# A minibinder for a winged helix-turn-helix protein

The starting design is a 67-residue helical minibinder that rests mainly on its third helix, with some support from its first. Its target is a winged helix-turn-helix domain-containing protein.

Target: MTTKSKLAIGTTVKVLDTYTVKSMRGRIGTVVAFSEALGVDVPLVDFGAGFAGHKGNGWDLTEGDRLPTSTGWWIDANEIAVHAKEPTAPMTKSVLDLLRRKGALTSMEAQGVLRCRQLPARILELKRLGHRIVTEIKVDPTGQKYARYHLQQAA

Starting design: SFEEKRKRYLKAVAKLRAKAREKGIKDKEIYEILDEAEKALYKAKKDSDLDKVRKTLIYAFNYIKSQ

Co-folded model of the target and the binder:
């Protein structure tokens, strides 16, 4: 049984290159609501000004709100992927590059490799940009807790 | 279950067809898409057959609502 990560409201997404409507492929939008329709959880994506869609009418929402403008589109979660923005701050960019190479990172590793003193703050910046990062709490030999941050697959 | 999904999708086809008629949509292609989805549901034997229909129904729903 395959488990997929659930998209969150506010997540920036990109329509996959396999989507049946070619003109929508690669389009960037924001998840604003969900409905349980056709036996699955279907996100409502706001594609913004210039997109000819709807306000999310017709299906009952399980989460989120309808749009004030007709820029929405229901799209199966397997037809979109998280679209994260690249950081502009040099240290945050270096942290992301290291996460991409290693898959995971601790504060000790970030300090040793990058001289990054505030890894949690950089991780927060990356999360705000849409990167999916999961925190694993670990215990060292002295019994002290520390975090390992795991970069999740984007697309 | 498979049968529950198939029945749910058949109901969705009927609702979408009714909604398209209520809105006065004259585009024959949308009605043909719904007819083909219905035929596919009667022939469906496995979940992957239903997954293809689901994608079609979501598109049809968006189209009808955007009109």
């Amino acid at each position: 049984m395959t488990t997929k990560s659930k998209l969150a409201i506010g997540t920036t997404v990109k329509v996959l290159d396999t989507y049946t409507v070619k003109s929508m492929r690669g389009r960037i939008g924001t998840v604003v609501a969900f409905s349980e329709a056709l036996g699955v959880d279907v996100p409502l994506v706001d594609f913004g000004a210039g997109f000819a869609g709807h306000k999310g009418n017709g299906w009952d929402l399980t989460e989120g709100d309808r749009l004030p403008t007709s820029t929405g589109w229901w799209i199966d979660a397997n037809e979109i992927a998280v679209h994260a923005k690249e950081p502009t701050a040099p240290m945050t960019k270096s942290v992301l590059d290291l996460l991409r190479r290693k898959g995971a990172l601790t504060s000790m590793e970030a300090q040793g490799v990058l001289r990054c003193r505030q890894l949690p703050a950089r991780i927060l910046e990356l999360k705000r940009l849409g990167h999916r990062i999961v925190t694993e709490i670990k215990v060292d030999p002295t019994g002290q807790k520390y975090a390992r941050y795991h970069l999740q697959q984007a697309a | 279950s498979f049968e529950e999904k198939r029945k749910r999708y058949l109901k969705a086809v009927a609702k979408l067809r009714a909604k398209a008629r209520e809105k006065g949509i004259k585009d024959k292609e949308i009605y043909e898409i719904l007819d083909e989805a219905e035929k596919a549901l009667y022939k469906a034997k496995k979940d992957s057959d239903l997954d293809k229909v689901r994608k079609t129904l979501i598109y049809a729903f968006n189209y009808i609502k955007s009109q």

The binder's Arg54, Ile58, Phe61, Asn62 and Lys65 line helix 3, facing a patch of target that includes Leu38, Asp76, Trp73, Trp74 and the loop from His54 to Trp59. From helix 1, Arg8 and Tyr9 reach the target's Leu38.

Nothing here has been tested in a laboratory: every structure and every effect on binding is computed. Each variant is compared with the working design, the best one up to that point.

## The middle of helix 3

Problem: Is the predicted effect of I58M on affinity enhancing, neutral or detrimental?

Solution: Neutral. The binder's Ile58 packs against the target's Leu38, Val42, Trp74 and Asp76. Methionine trades Leu38 for Trp59 and keeps the rest, suggesting that either hydrophobic side chain can fill this space. Ile58 stays.

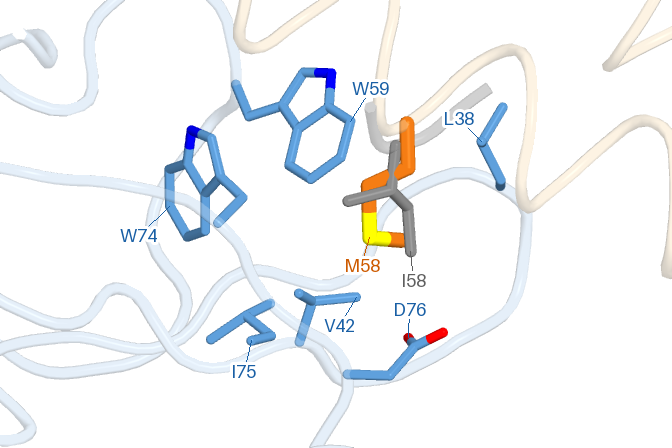
I58M near the target's Leu38, Val42, Trp59 and Trp74, with the old side chain gray, the new one orange and target residues blue. These views use one predicted model apiece and draw its polar contacts as dashes; a bond that most other predictions lack is treated as absent in the text.

Problem: Would the N62R variant be a stronger or a weaker candidate for binding?

Solution: Far weaker, by prediction. The binder's Asn62 hydrogen-bonds to the target's His54 and the backbone of Trp74, while lying against Trp73 and Trp74. With arginine, no reliable binding arrangement emerges. A long, charged side chain probably cannot fit where the small amide does.

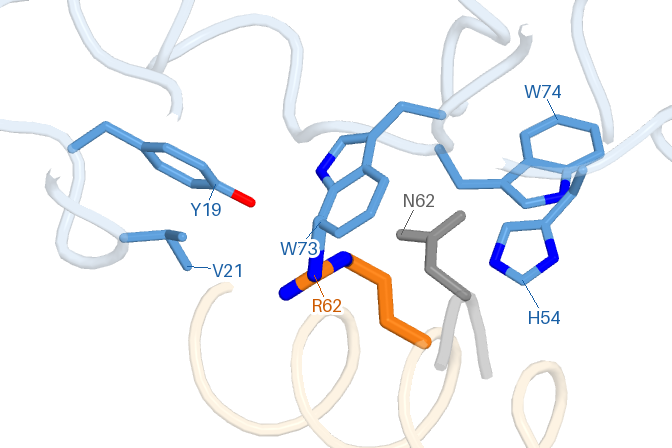
N62R beside the target's His54, Trp73 and Trp74.

Problem: Is the interaction with the target likely to be reinforced by N62I?

Solution: No, it is predicted to be badly undermined, and the binder's placement is again uncertain. Isoleucine is near asparagine in size, but its side chain cannot hydrogen-bond to the target's His54 or Trp74, which may explain the loss.

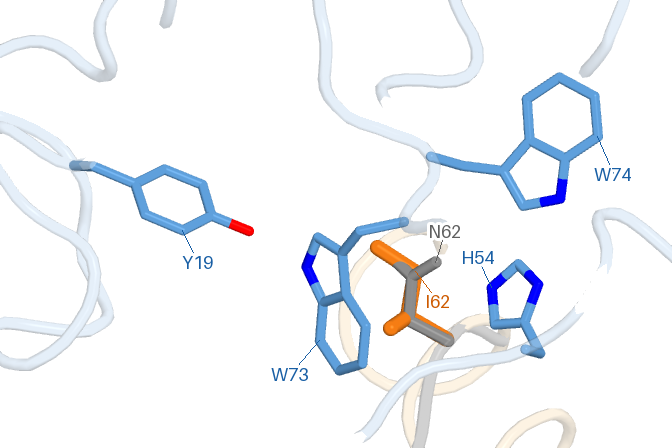
N62I overlaid on the earlier design's pose, near the target's His54, Trp73 and Trp74.

Problem: How should the modelled effect of N62Q on affinity be classified?

Solution: Detrimental, though less so than arginine or isoleucine. Glutamine keeps the amide on a chain one carbon longer, yet yields no trustworthy pose. Reach seems to matter as well as chemistry, and Asn62 stays.

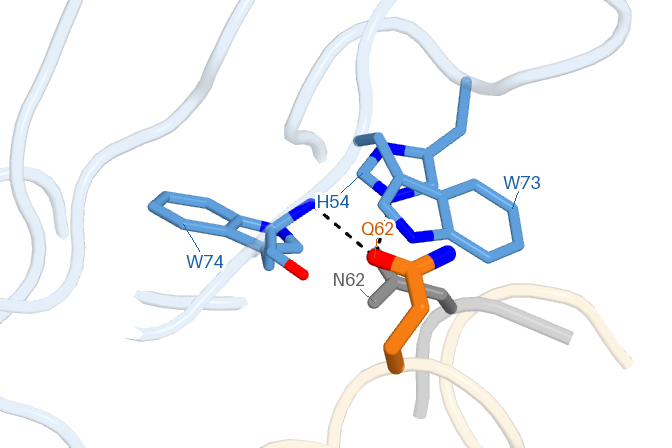
N62Q beside the target's His54, Trp73 and Trp74.

## The target's loop from His54 to Trp59

Problem: Would K65E make a stronger or a weaker candidate?

Solution: Stronger, the prediction suggests. The binder's Lys65 rests against the target's His54 and Asn57. Glutamate keeps that packing and adds a hydrogen bond to the backbone of Gly58, plausibly because a carboxylate can accept bonds from backbone NH groups and lysine cannot. K65E joins the working design.

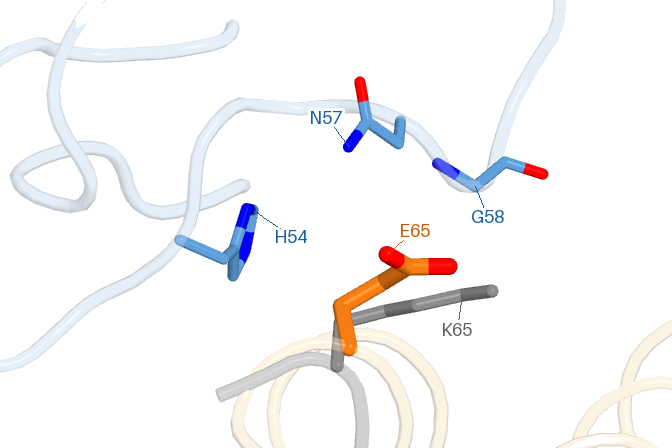
K65E beside the target's His54, Asn57 and Gly58.

Problem: Is F61M likely to reinforce the interaction?

Solution: Yes, reinforcement is predicted. The binder's Phe61 lies against the target's Gly58, Trp59 and Trp74. Methionine keeps the tryptophans and touches Leu38 instead of Gly58, while the binder's Lys19 gains a hydrogen bond to the Gly58 backbone. A flexible chain may settle here better than a rigid ring. F61M is carried forward.

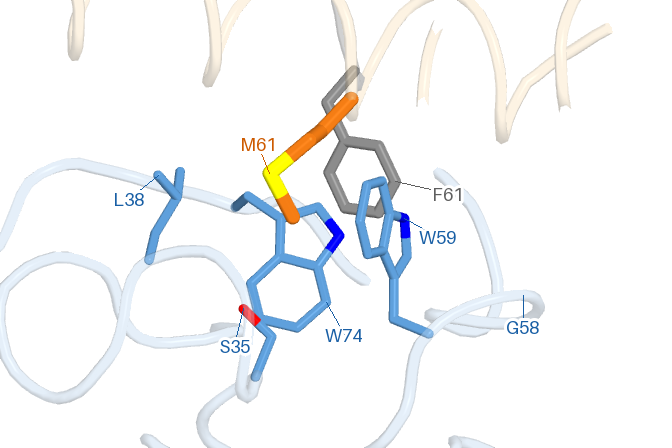
F61M among the target's Leu38, Gly58, Trp59 and Trp74.

## Helix 2, early helix 3 and helix 1

Problem: Is Y42K predicted to be enhancing, neutral or detrimental?

Solution: Neutral. On the binder's helix 2, neither tyrosine nor lysine makes lasting contact with the target, which probably explains why so different a side chain matters so little. Tyr42 stays.

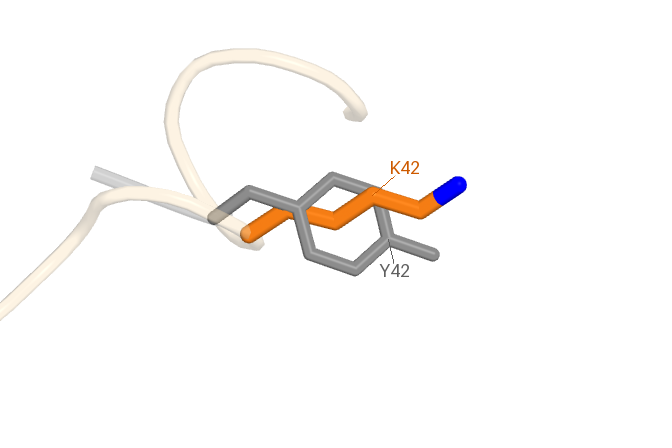
Y42K, with no target residue close enough to draw.

Problem: Would the D51S variant be expected to bind more strongly or more weakly?

Solution: Neither; it looks equivalent. The binder's Asp51 is on helix 3 but has no steady partner on the target, and serine finds none either. Asp51 stays.

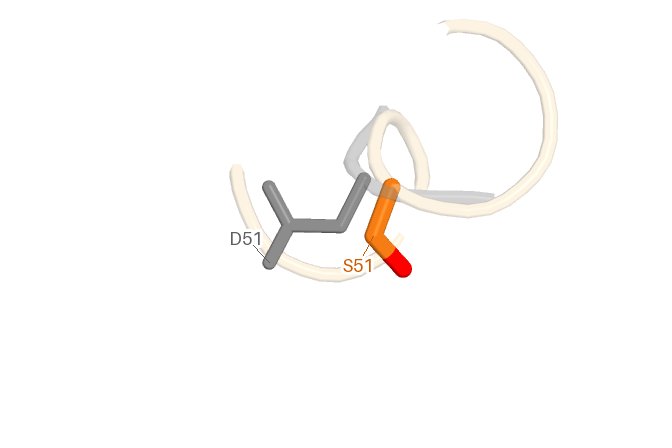
D51S, with no target residue near enough to show.

Problem: Is the interaction likely to be reinforced by R8M?

Solution: Yes, it is predicted to strengthen. In the working design, the binder's Arg8 only grazes the target's loop from Glu36 to Gly39. Methionine packs against Leu38 and Gly39, a nonpolar surface that probably suits it better.

Elsewhere, the binder's Arg54 gains a hydrogen bond to the target's Asp41 backbone and Met61 meets Gly58, while the binder's Lys15, Leu16 and Lys19 leave the target's Trp59. The benefit may therefore partly reflect a resettled interface. R8M is kept.

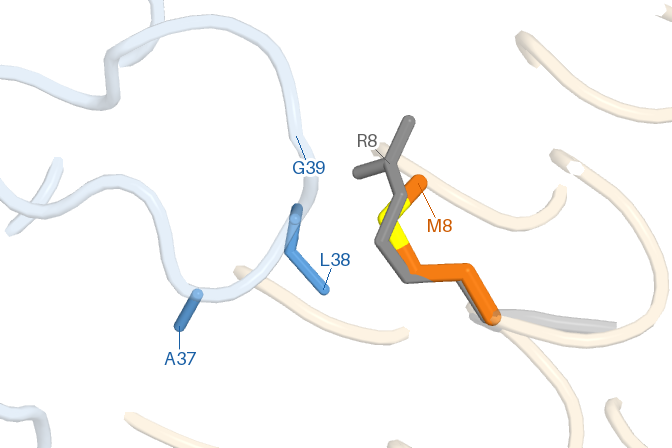
R8M near the target's Ala37, Leu38 and Gly39, with the old binder overlaid on the new pose.

## The contact faces of helices 3 and 1

Problem: How should the predicted effect of the reversal E65K be classified?

Solution: Strongly detrimental. By now the binder's Glu65 hydrogen-bonds to the target's Trp74 and to the backbone of Gly56, Asn57 and Gly58. Lysine merely lies against His54 and Asn57. The binder's Arg54 also loses its hydrogen bonds to the target's backbone, and new contacts from the binder's Tyr9, Tyr59 and Ser66 evidently do not compensate.

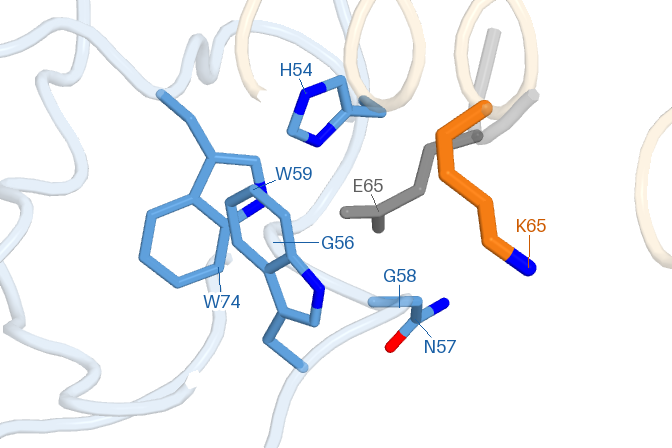
E65K beside the target's His54, Gly56, Asn57, Gly58 and Trp74.

Problem: Would E65Q give a stronger or a weaker candidate?

Solution: Much weaker, as modelled. Glutamine hydrogen-bonds to the target's His54, Trp74 and Asn57 backbone, but loses glutamate's bonds to Gly56 and Gly58. The two side chains have nearly the same shape, so the loop appears to prefer a charged carboxylate, whose oxygens both accept hydrogen bonds. Glu65 stays.

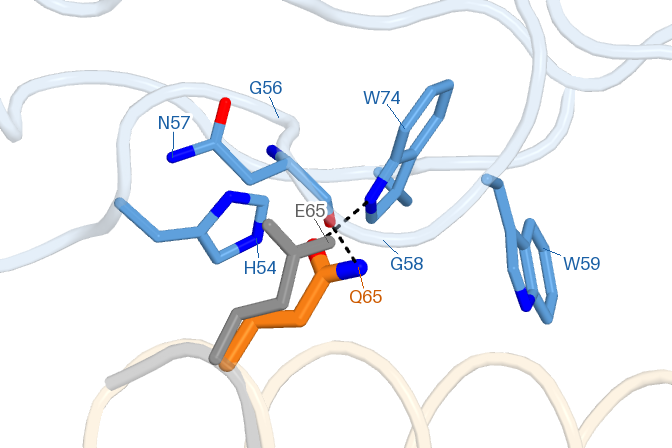
E65Q beside the target's His54, Gly56, Asn57, Gly58 and Trp74.

Problem: Is M61L likely to reinforce the interaction?

Solution: No, it is predicted to undermine it severely. Leucine touches the same target residues as methionine (Gly58, Trp59 and Trp74), although the binder's Arg54 loses its bond to the target's Asp41 backbone. These contacts hardly explain so large a drop; leucine's branched shape may fit less well.

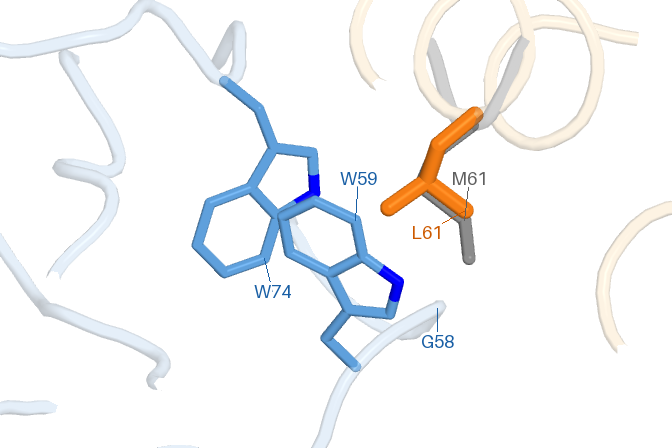
M61L against the target's Gly58, Trp59 and Trp74.

Problem: Is the computed effect of R54E enhancing, neutral or detrimental?

Solution: Highly detrimental. The binder's Arg54 forms a salt bridge with the target's Asp76 and hydrogen-bonds to the backbone of Leu38, Val40 and Asp41. Glutamate loses all of these and puts a negative charge near Asp76, where repulsion is likely. The binder's Ile58 also parts from the target's Val42. Arg54 stays.

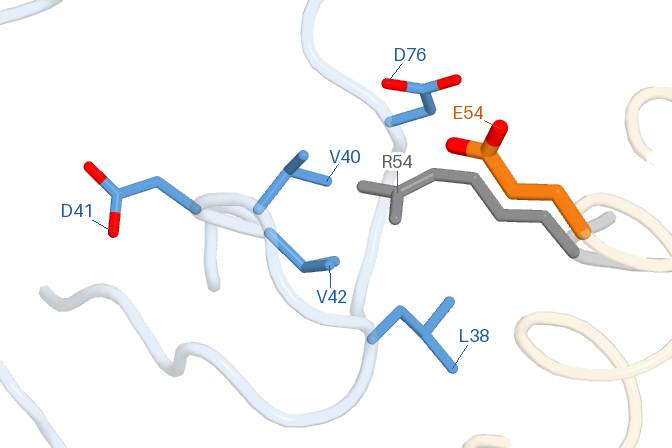
R54E near the target's Leu38, Val40, Asp41 and Asp76.

Problem: Would the M61R variant be a stronger or a weaker candidate?

Solution: Far weaker, the prediction indicates. Arginine still touches the target's Trp59 and Trp74 but loses methionine's contact with Gly58, and the binder's Arg54 loses its bonds to the target's backbone. Arginine is flexible too, but its bulky, charged tip probably suits this hydrophobic site poorly. Met61 stays.

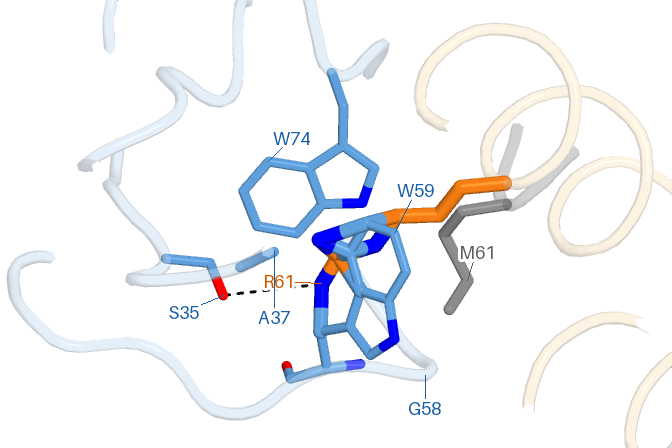
M61R near the target's Gly58, Trp59 and Trp74.

Problem: Is the interaction likely to be reinforced by N62W?

Solution: No, a large loss is predicted. Tryptophan touches only the target's Trp73, giving up asparagine's hydrogen bonds to His54 and Trp74. The binder shifts, so that its Ala12 and Leu16 meet the target's Leu38 in place of Met8 and Tyr9. The ring seems too big for the site, and Asn62 stays.

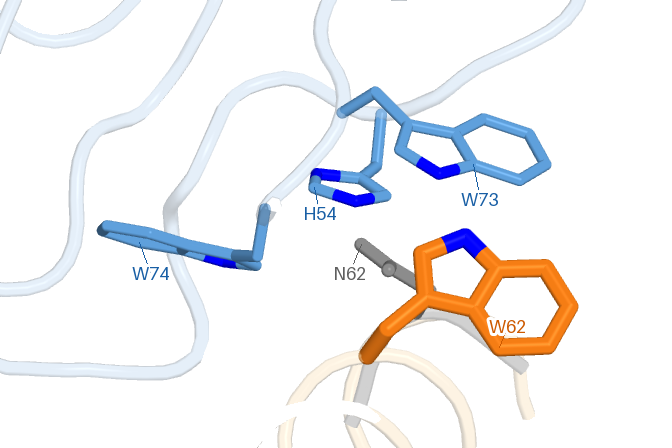
N62W beside the target's His54, Trp73 and Trp74.

Problem: How should the predicted effect of K15R be classified?

Solution: Neutral. The change keeps a positive charge on the binder's helix 1, and neither side chain holds a steady contact with the target. Lys15 stays.

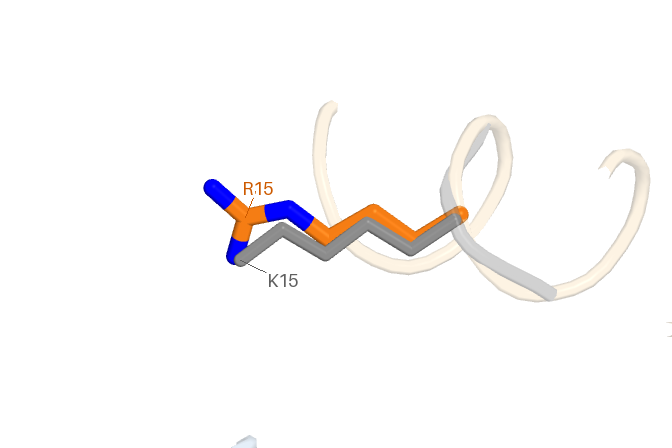
K15R, with no target residue close enough to draw.

## The whole interface

The best design combines K65E, F61M and R8M. Its interface is confidently modelled, and it is predicted to bind far better than the starting design.

Final design: SFEEKRKMYLKAVAKLRAKAREKGIKDKEIYEILDEAEKALYKAKKDSDLDKVRKTLIYAMNYIESQ

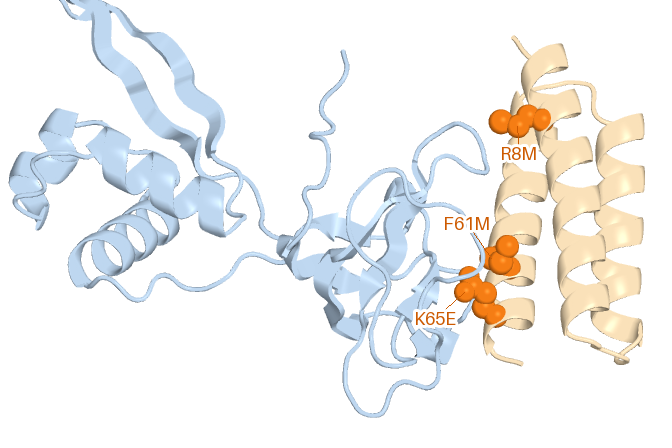
The final complex, with the target pale blue, the binder pale orange and the side chains that differ from the start as orange spheres.

The predictions favor a binder whose helix 3 offers precisely matched polar groups around a hydrophobic center. Position 54 wants arginine, to pair with the target's Asp76 and nearby backbone. Position 62 wants asparagine's short amide for the target's His54 and Trp74, and position 65 wants glutamate for the backbone from Gly56 to Gly58. Between them, position 58 accepts isoleucine or methionine, while position 61 prefers methionine against the target's Trp59 and Trp74. On helix 1, methionine at position 8 suits the target's Leu38 and Gly39.

The changes tried at binder positions 15, 42 and 51 make little predicted difference. The ones to avoid are a negative charge at 54, leucine or arginine at 61, a longer or nonpolar side chain at 62, and a neutral amide or positive charge at 65.